Researcher: Which surface does this minibinder cover on the pentapeptide repeat-containing protein from Listeria monocytogenes?

The target is MNQAELDVVIEKHEKWLRDGYGERANLSYADLRRADLSGANLRGANLSYANLSYADLRRADLSGANLRGANLSYANLSYADLRRADLSGANLRRANL

The 63-residue starting design is MPKYKYKVYDPKGGYLQIFVIYDPDDENLPVLVVKVIEVPPDTTREEAEEIGKAYADELEANA

Here is the predicted structure of the unmutated complex.
């Protein structure tokens, strides 16, 4: 998906977190290679099996997110919040933590 | 060479997490997260590293 489409998904997700309207992000199996997700609020988002290789996730809130089987190779996760995230089987080869 | 390893992750200097990983020592293969261990805020980096090592060593012994 392109960055503009991704930004809309995130905007709906933030509204869902705030007041229950909008839509929880479902990015499972999404192609998010090199996506700009820096500072994004992805709390509780479904990112299972997403391709996040080379993505910029610096300072993203991924707390409680489903990252099962996600490809995070070469992603920048510096200062990202990963508490309670499900990272089972995620690929972290050369990710920046 | 052990393949189960650990990393201590400290995103903002206050909440350590321990990533236990399977690293097959081959650049063409993924480095897979096996377990994330969360520790109390007062846990030191040294204590977290001891926890991570113990978990990785136990997995290696049972592999």
């Amino acid at each position: 998906m392109n960055q503009a489409e991704l930004d809309v998904v995130i905007e709906k997700h933030e509204k869902w977190l705030r007041d229950g309207y909008g839509e929880r992000a479902n990015l499972s199996y999404a192609d998010l290679r090199r996506a700009d997700l820096s500072g994004a609020n992805l709390r509780g988002a479904n990112l299972s099996y997403a391709n996040l290789s080379y993505a910029d996730l610096r300072r993203a809130d991924l707390s409680g997110a489903n990252l099962r089987g996600a490809n995070l190779s070469y992603a920048n996760l510096s200062y990202a919040d990963l508490r309670r995230a499900d990272l089972s089987g995620a690929n972290l080869r050369r990710a920046n933590l | 060479m052990p393949k189960y390893k650990y990393k201590v992750y400290d995103p903002k200097g206050g909440y350590l997490q321990i990533f236990v990983i399977y690293d097959p020592d081959d650049e063409n293969l993924p480095v897979l997260v096996v377990k994330v261990i969360e520790v109390p805020p007062d846990t030191t980096r040294e204590e977290a590293e001891e926890i991570g090592k113990a978990y990785a060593d136990e997995l290696e012994a049972n592999a």

Modeller: It covers the target's C-terminal loops, which offer leucines, arginines and exposed backbone. Every structure and binding outcome discussed here is computed, not measured. Each candidate mutates the reference, the best binder so far, and is compared with it.

Researcher: What does P30T+V31D+E38Q do?

Modeller: In the binder's loops, P30 rests on target N91, V31 makes backbone hydrogen bonds with target N91 and L92 while leaning on R93, and E38 bonds to target R84's backbone. The predicted effect is strongly negative. No reliable pose emerges, so the cause is unclear, though a charge at 31 may suit that packing site poorly.

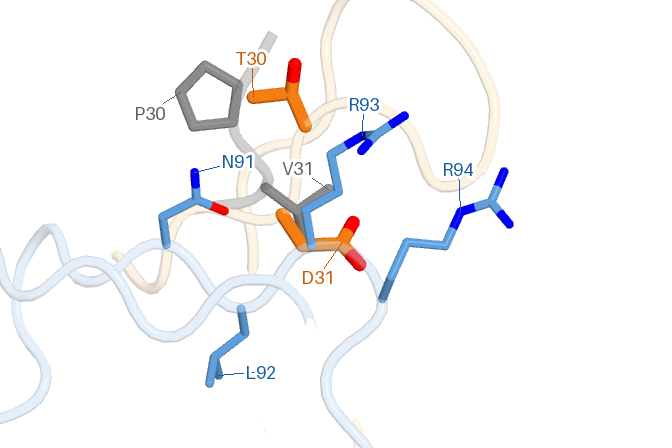
V31D and P30T near target N91, L92, R93 and R94, with old side chains gray, new ones orange and target residues blue. Here and below, any dashes link polar atoms that lie close in one sampled model; the discussion ignores those that don't recur across predictions.

Researcher: And Q17R+E27D+E38I?

Modeller: Q17, on strand 2, bonds to target L82's backbone and touches R83; loop residue E27 forms a salt bridge with target R94; E38 meets target R84. This ranks far lower, without a dependable pose. Adding positive charge and removing an acid near target arginines may be responsible.

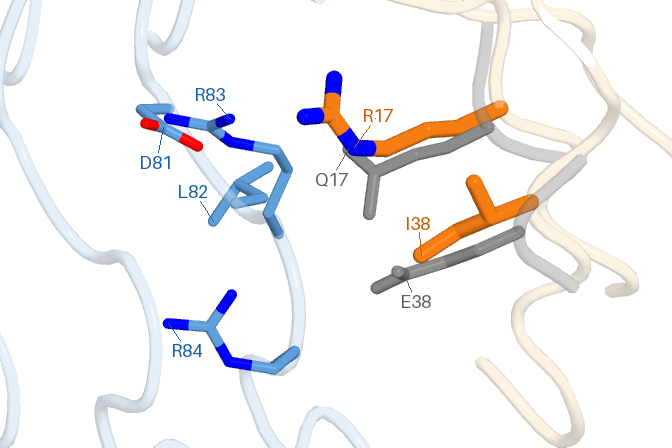
Q17R and E38I beside target D81, L82, R83 and R84.

Researcher: What about D26P+L32F?

Modeller: The loop backbone at D26 bonds to target R93, and L32, on strand 3, lies against target N91. A large loss is predicted, and the binder's placement becomes uncertain. Proline might distort the loop, or phenylalanine crowd the interface.

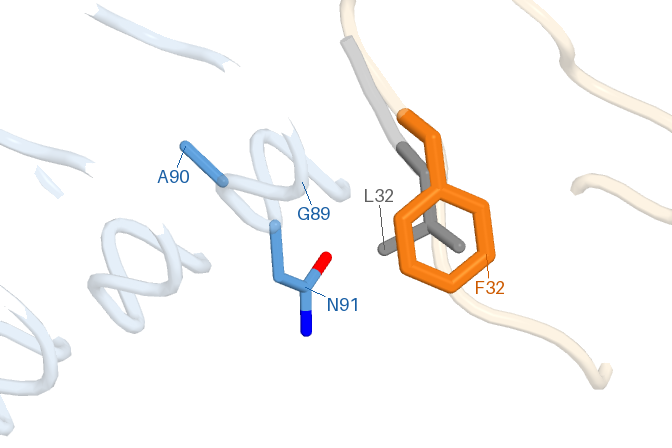
L32F beside target G89, A90 and N91.

Researcher: How does V31T+E38D fare?

Modeller: V31 runs along target N91 to R93, while E38 reaches target R84. The pair is predicted to be highly deleterious. There is no trustworthy pose to show whether threonine's polarity or aspartate's shorter reach matters more.

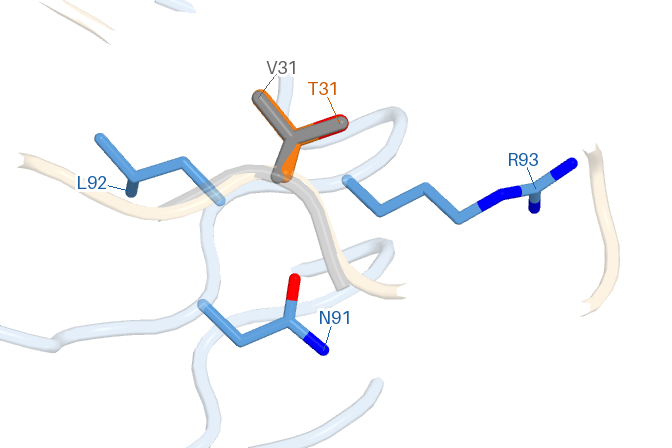
V31T with target N91, L92 and R93.

Researcher: And D23N+L32M+E38D?

Modeller: Loop residue D23 forms a salt bridge with target R93, while L32 and E38 touch target N91 and R84. This is predicted to impair binding severely, leaving the pose unresolved. Neutralizing one acid and shortening another could loosen the hold on those arginines.

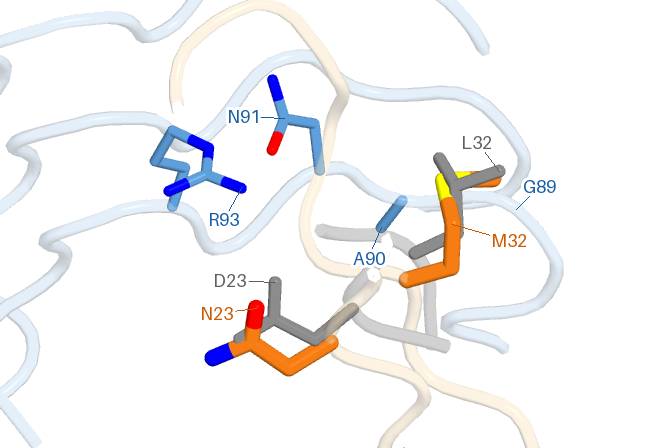
L32M and D23N near target G89, A90, N91 and R93.

Researcher: What happens with P11G+K12R+P41E?

Modeller: P11, on strand 1, rests against target Y79, which loop residue K12 only grazes. P41, in another loop, has no lasting target contact. The predicted effect is positive, and this becomes the reference. G11 brushes target A80, R12 bonds to target R59's backbone and lies against D81, and E41 stays unengaged. Arginine's hydrogen bonding, perhaps helped by glycine's flexibility, could explain it, but no mutation is isolated.

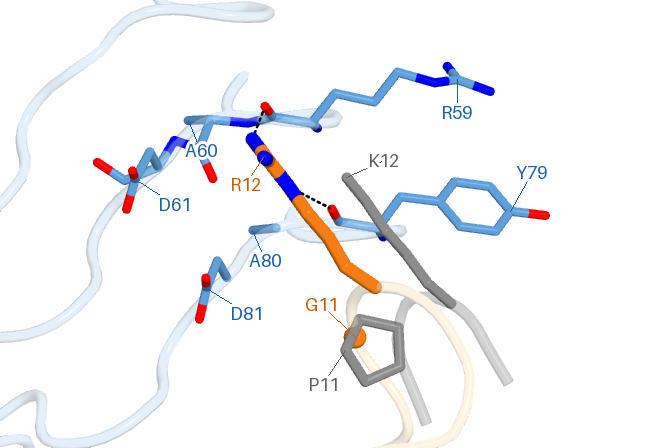
K12R and P11G with target R59, Y79, A80 and D81.

Researcher: From there, what does I18V+V31I do?

Modeller: I18, on strand 2, has no persistent target partner; V31 follows target N91 to R93. The candidate ranks lower. I31 keeps valine's contacts, while binder F19 loses target L97, possibly reflecting a small shift in packing.

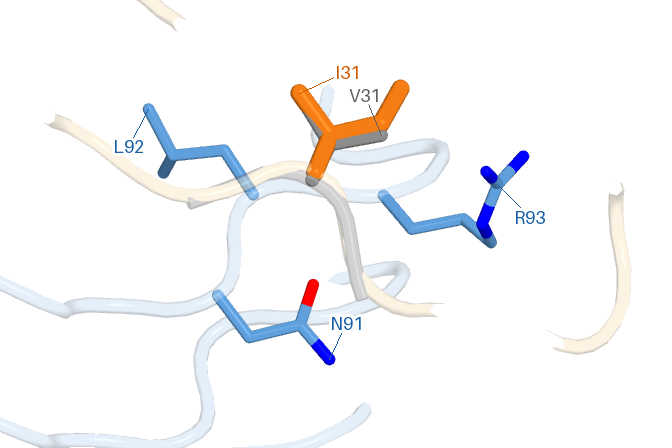
V31I against target N91, L92 and R93.

Researcher: And G11P+R12K+Q17E?

Modeller: G11 skims target A80, R12 engages target R59 and D81, and Q17 contacts target L82 and R83. This is a predicted loss. P11 and K12 settle on target Y79, E17 retains only target R83, and binder F19 leaves target L92. A charge beside L82 may be unwelcome, although the reversions could also account for it.

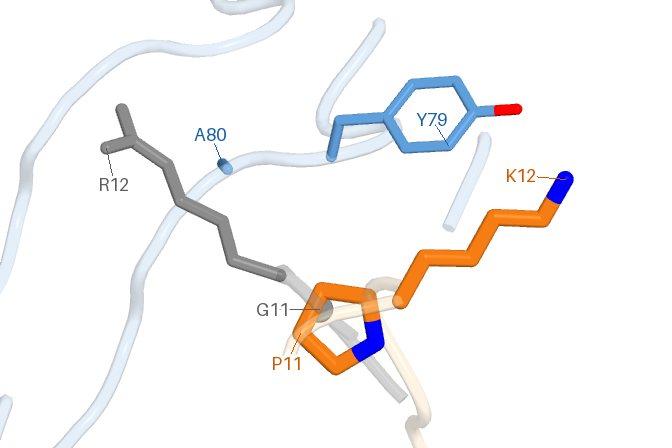
R12K and G11P near target Y79 and A80, with the old binder laid onto the new pose.

Researcher: What about Y9H+V31L+E38D?

Modeller: Y9, on strand 1, bonds to the backbone of target L77 and A80 and covers L82 and L97. V31 lines target N91 to R93, and E38 bonds to target R84. The predicted effect is strongly negative. H9 loses the L77 bond and D38 only grazes target R83 and R84, suggesting insufficient reach. L31 keeps its contacts, binder L32 leaves target N91, and binder R12 gains a backbone bond with target Y79.

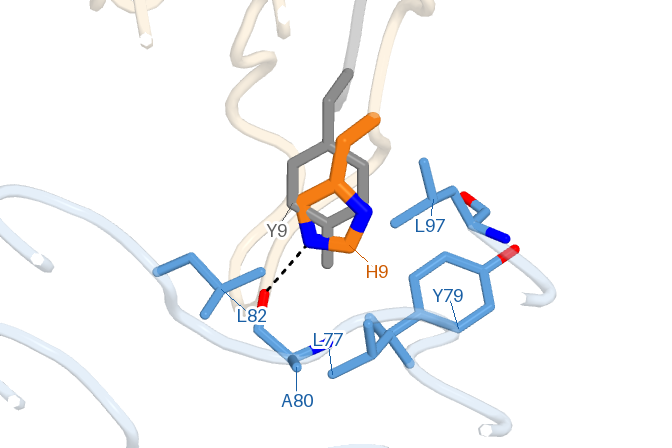
Y9H among target L77, Y79, A80, L82 and L97.

Researcher: How does Y15M+E27D+V33E compare?

Modeller: Y15, on strand 2, leans on target R83, and E27 pairs with target R94. V33, on strand 3, sits against target L87 and L92 and bonds backbone to backbone with G89 and A90. The candidate ranks far lower and has no reliable pose. Burying glutamate against leucines is a plausible cost.

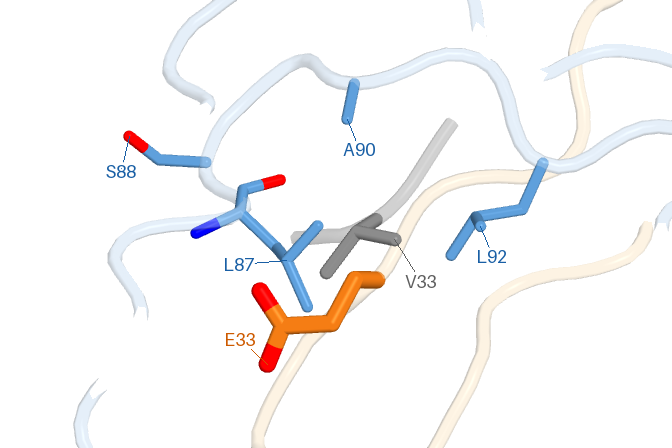
V33E near target L87, S88, A90 and L92.

Researcher: And Q17W+V33W?

Modeller: Q17 adjoins target L82 and R83; V33 nestles against target L87 and L92. A large loss is predicted, with no clear binding arrangement. Tryptophan's bulk may prevent the backbones from approaching closely enough to pair.

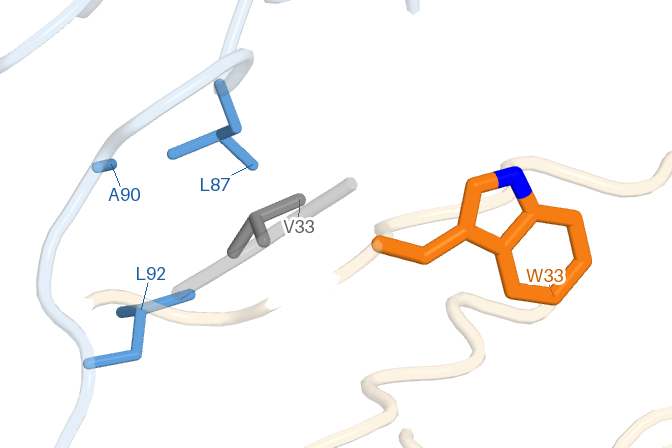
V33W beside target L87, A90 and L92.

Researcher: What does Q17L+V31I give?

Modeller: Q17 bonds to target L82's backbone and touches L82 and R83, while V31 tracks target N91 to R93. The pair is predicted to improve binding and is carried forward. L17 keeps only the packing against L82, and I31 preserves valine's contacts. Binder V33 gains packing with target A90, while binder R12 and F19 lose target D81 and L82, respectively. Leucine meeting leucine may be worth more than the lost hydrogen bond.

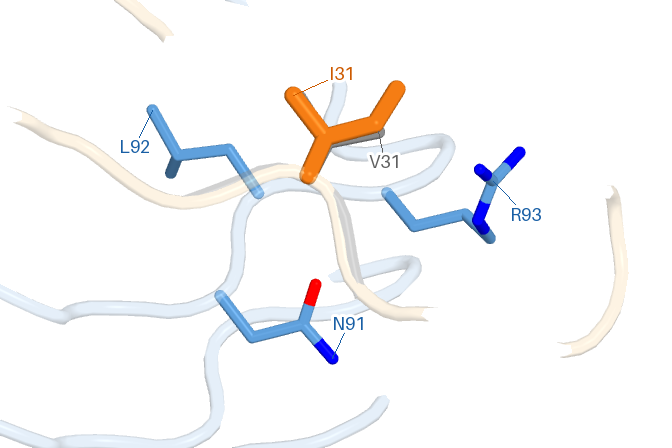
V31I alongside target N91, L92 and R93.

Researcher: And E27S+L32A?

Modeller: In this reference, E27 only brushes target R93, and L32 rests on target N91. The mutations are predicted to be deleterious. S27 still brushes R93, but A32 merely grazes target A90, so alanine may be too small to cover N91.

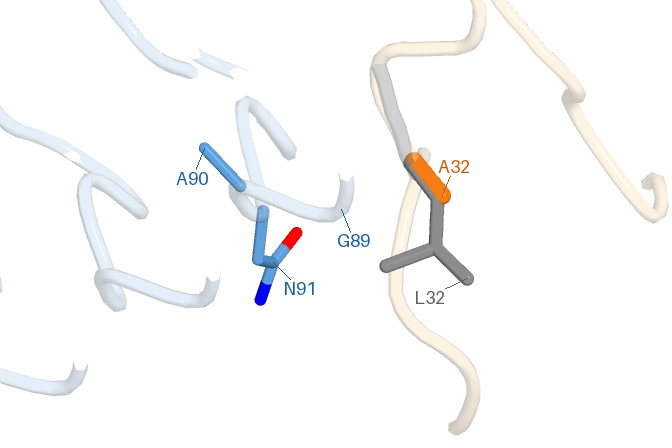
L32A with target G89, A90 and N91.

Researcher: What about V36E+E38I?

Modeller: V36, on strand 3, contacts target L87; E38 bonds to and lies against target R84. This ranks far lower. E36 still touches L87 and bonds to its backbone, but approaches negatively charged target D86, while I38 disengages. Binder F19 and V33 also lose some packing. Charge repulsion and the missing R84 bond probably outweigh the additions.

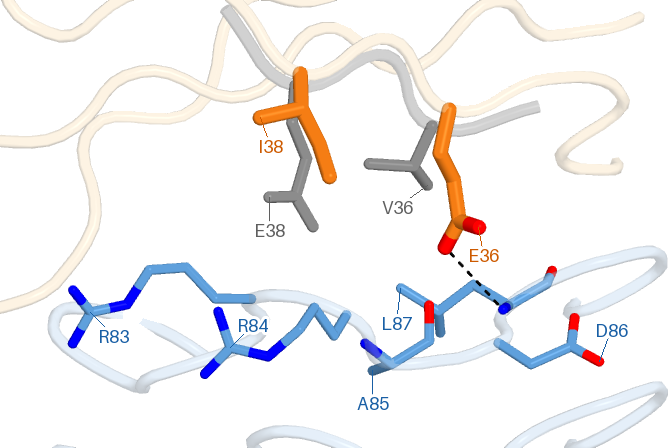
V36E and E38I along target R83, R84, A85, D86 and L87.

Researcher: How does D10E+F19L fare?

Modeller: D10, on strand 1, makes no sustained target contact. F19, on strand 2, covers target L87, L92 and L97. This is a predicted gain and the new reference. E10 remains unengaged, L19 only skims those leucines, and binder K7 and V33 lose packing against target L97 and A90, respectively. The contacts do not explain the gain.

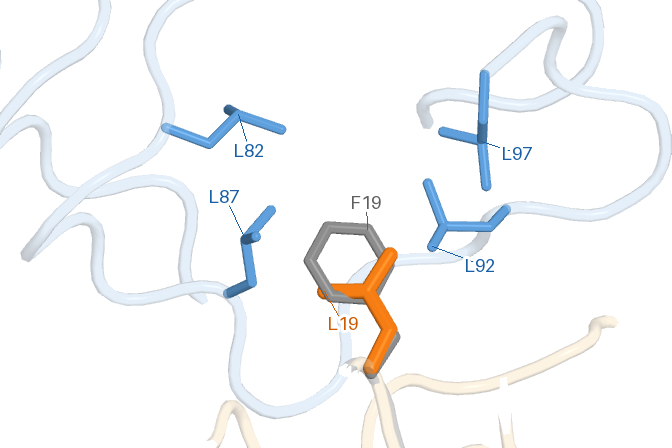
F19L among target L82, L87, L92 and L97.

Researcher: And L17Q+D23N+E38P?

Modeller: L17 touches target L82, D23 pairs with target R93, and E38 bonds to target R84's backbone. The combination is predicted to impair binding greatly. Q17 shifts to target R83, N23 scarcely reaches R93, and P38 loses contact. Giving up nonpolar packing, a salt bridge and a hydrogen bond together is the likely cause.

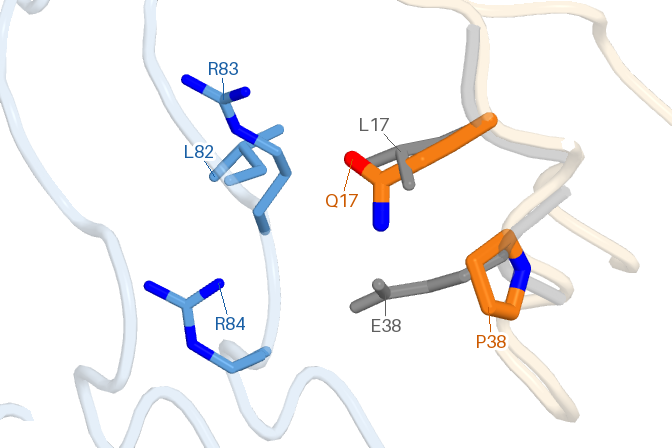
L17Q and E38P near target L82, R83 and R84.

Researcher: What does I18V+I31V+E41P do?

Modeller: I18 and E41 lack stable target contacts, while I31 lines target N91 to R93. It is predicted to be roughly neutral, so the reference stays. V31 keeps the same contacts, and V18 and P41 add none. Valine and isoleucine both seem acceptable at 31 in this background.

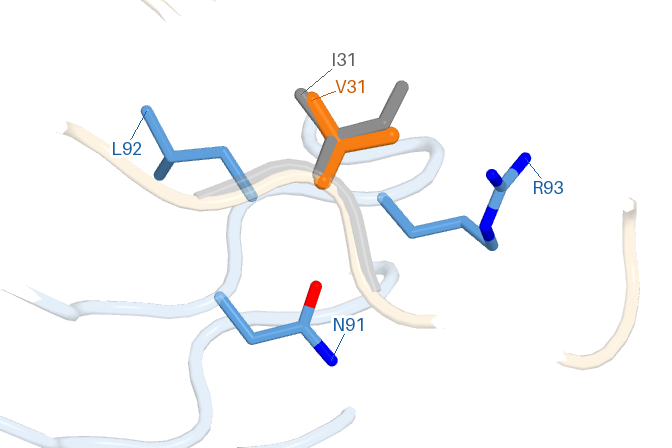
I31V beside target N91, L92 and R93.

Researcher: Which design ranks highest overall?

Modeller: The one carrying D10E+P11G+K12R+Q17L+F19L+V31I+P41E. It ranks far higher than the start, with a confidently predicted interface.

Its sequence is MPKYKYKVYEGRGGYLLILVIYDPDDENLPILVVKVIEVPEDTTREEAEEIGKAYADELEANA

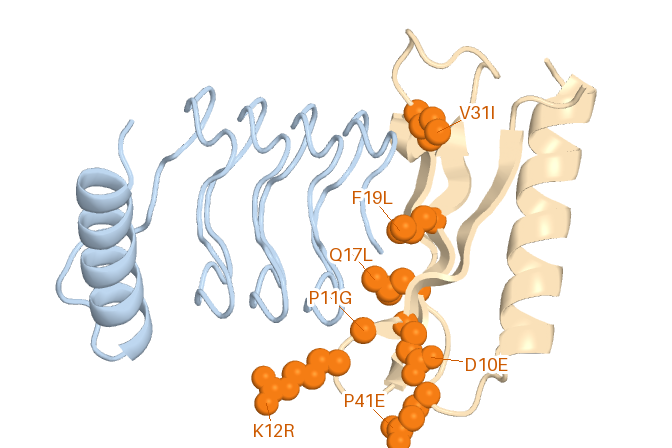
The final complex, with the target pale blue, the binder pale orange and side chains that differ from the start as orange spheres.

Researcher: What does this target want from a binder?

Modeller: The predictions favor backbone pairing along target G89 to L92, supported by valine or isoleucine at binder position 31, leucine at 32 and compact valine at 33. Over the target's leucines, they favor binder Y9, whose hydroxyl can also reach the backbone, with nonpolar L17, L19 and V36. Nearby, binder R12, following G11, rests on target Y79, and binder Y15 bonds to the backbone of target A80 and L82.

Around the target's arginines, they favor acids: binder D23 for R93, E27 for R94, and the long E38 for R84's backbone. Every candidate altering E38 ranks far lower, though always with other mutations, so these preferences are inferred from combinations. The predictions disfavor shortening or neutralizing those acids, placing charge at 31, 33 or 36, and crowding 32 or 33 with aromatic rings.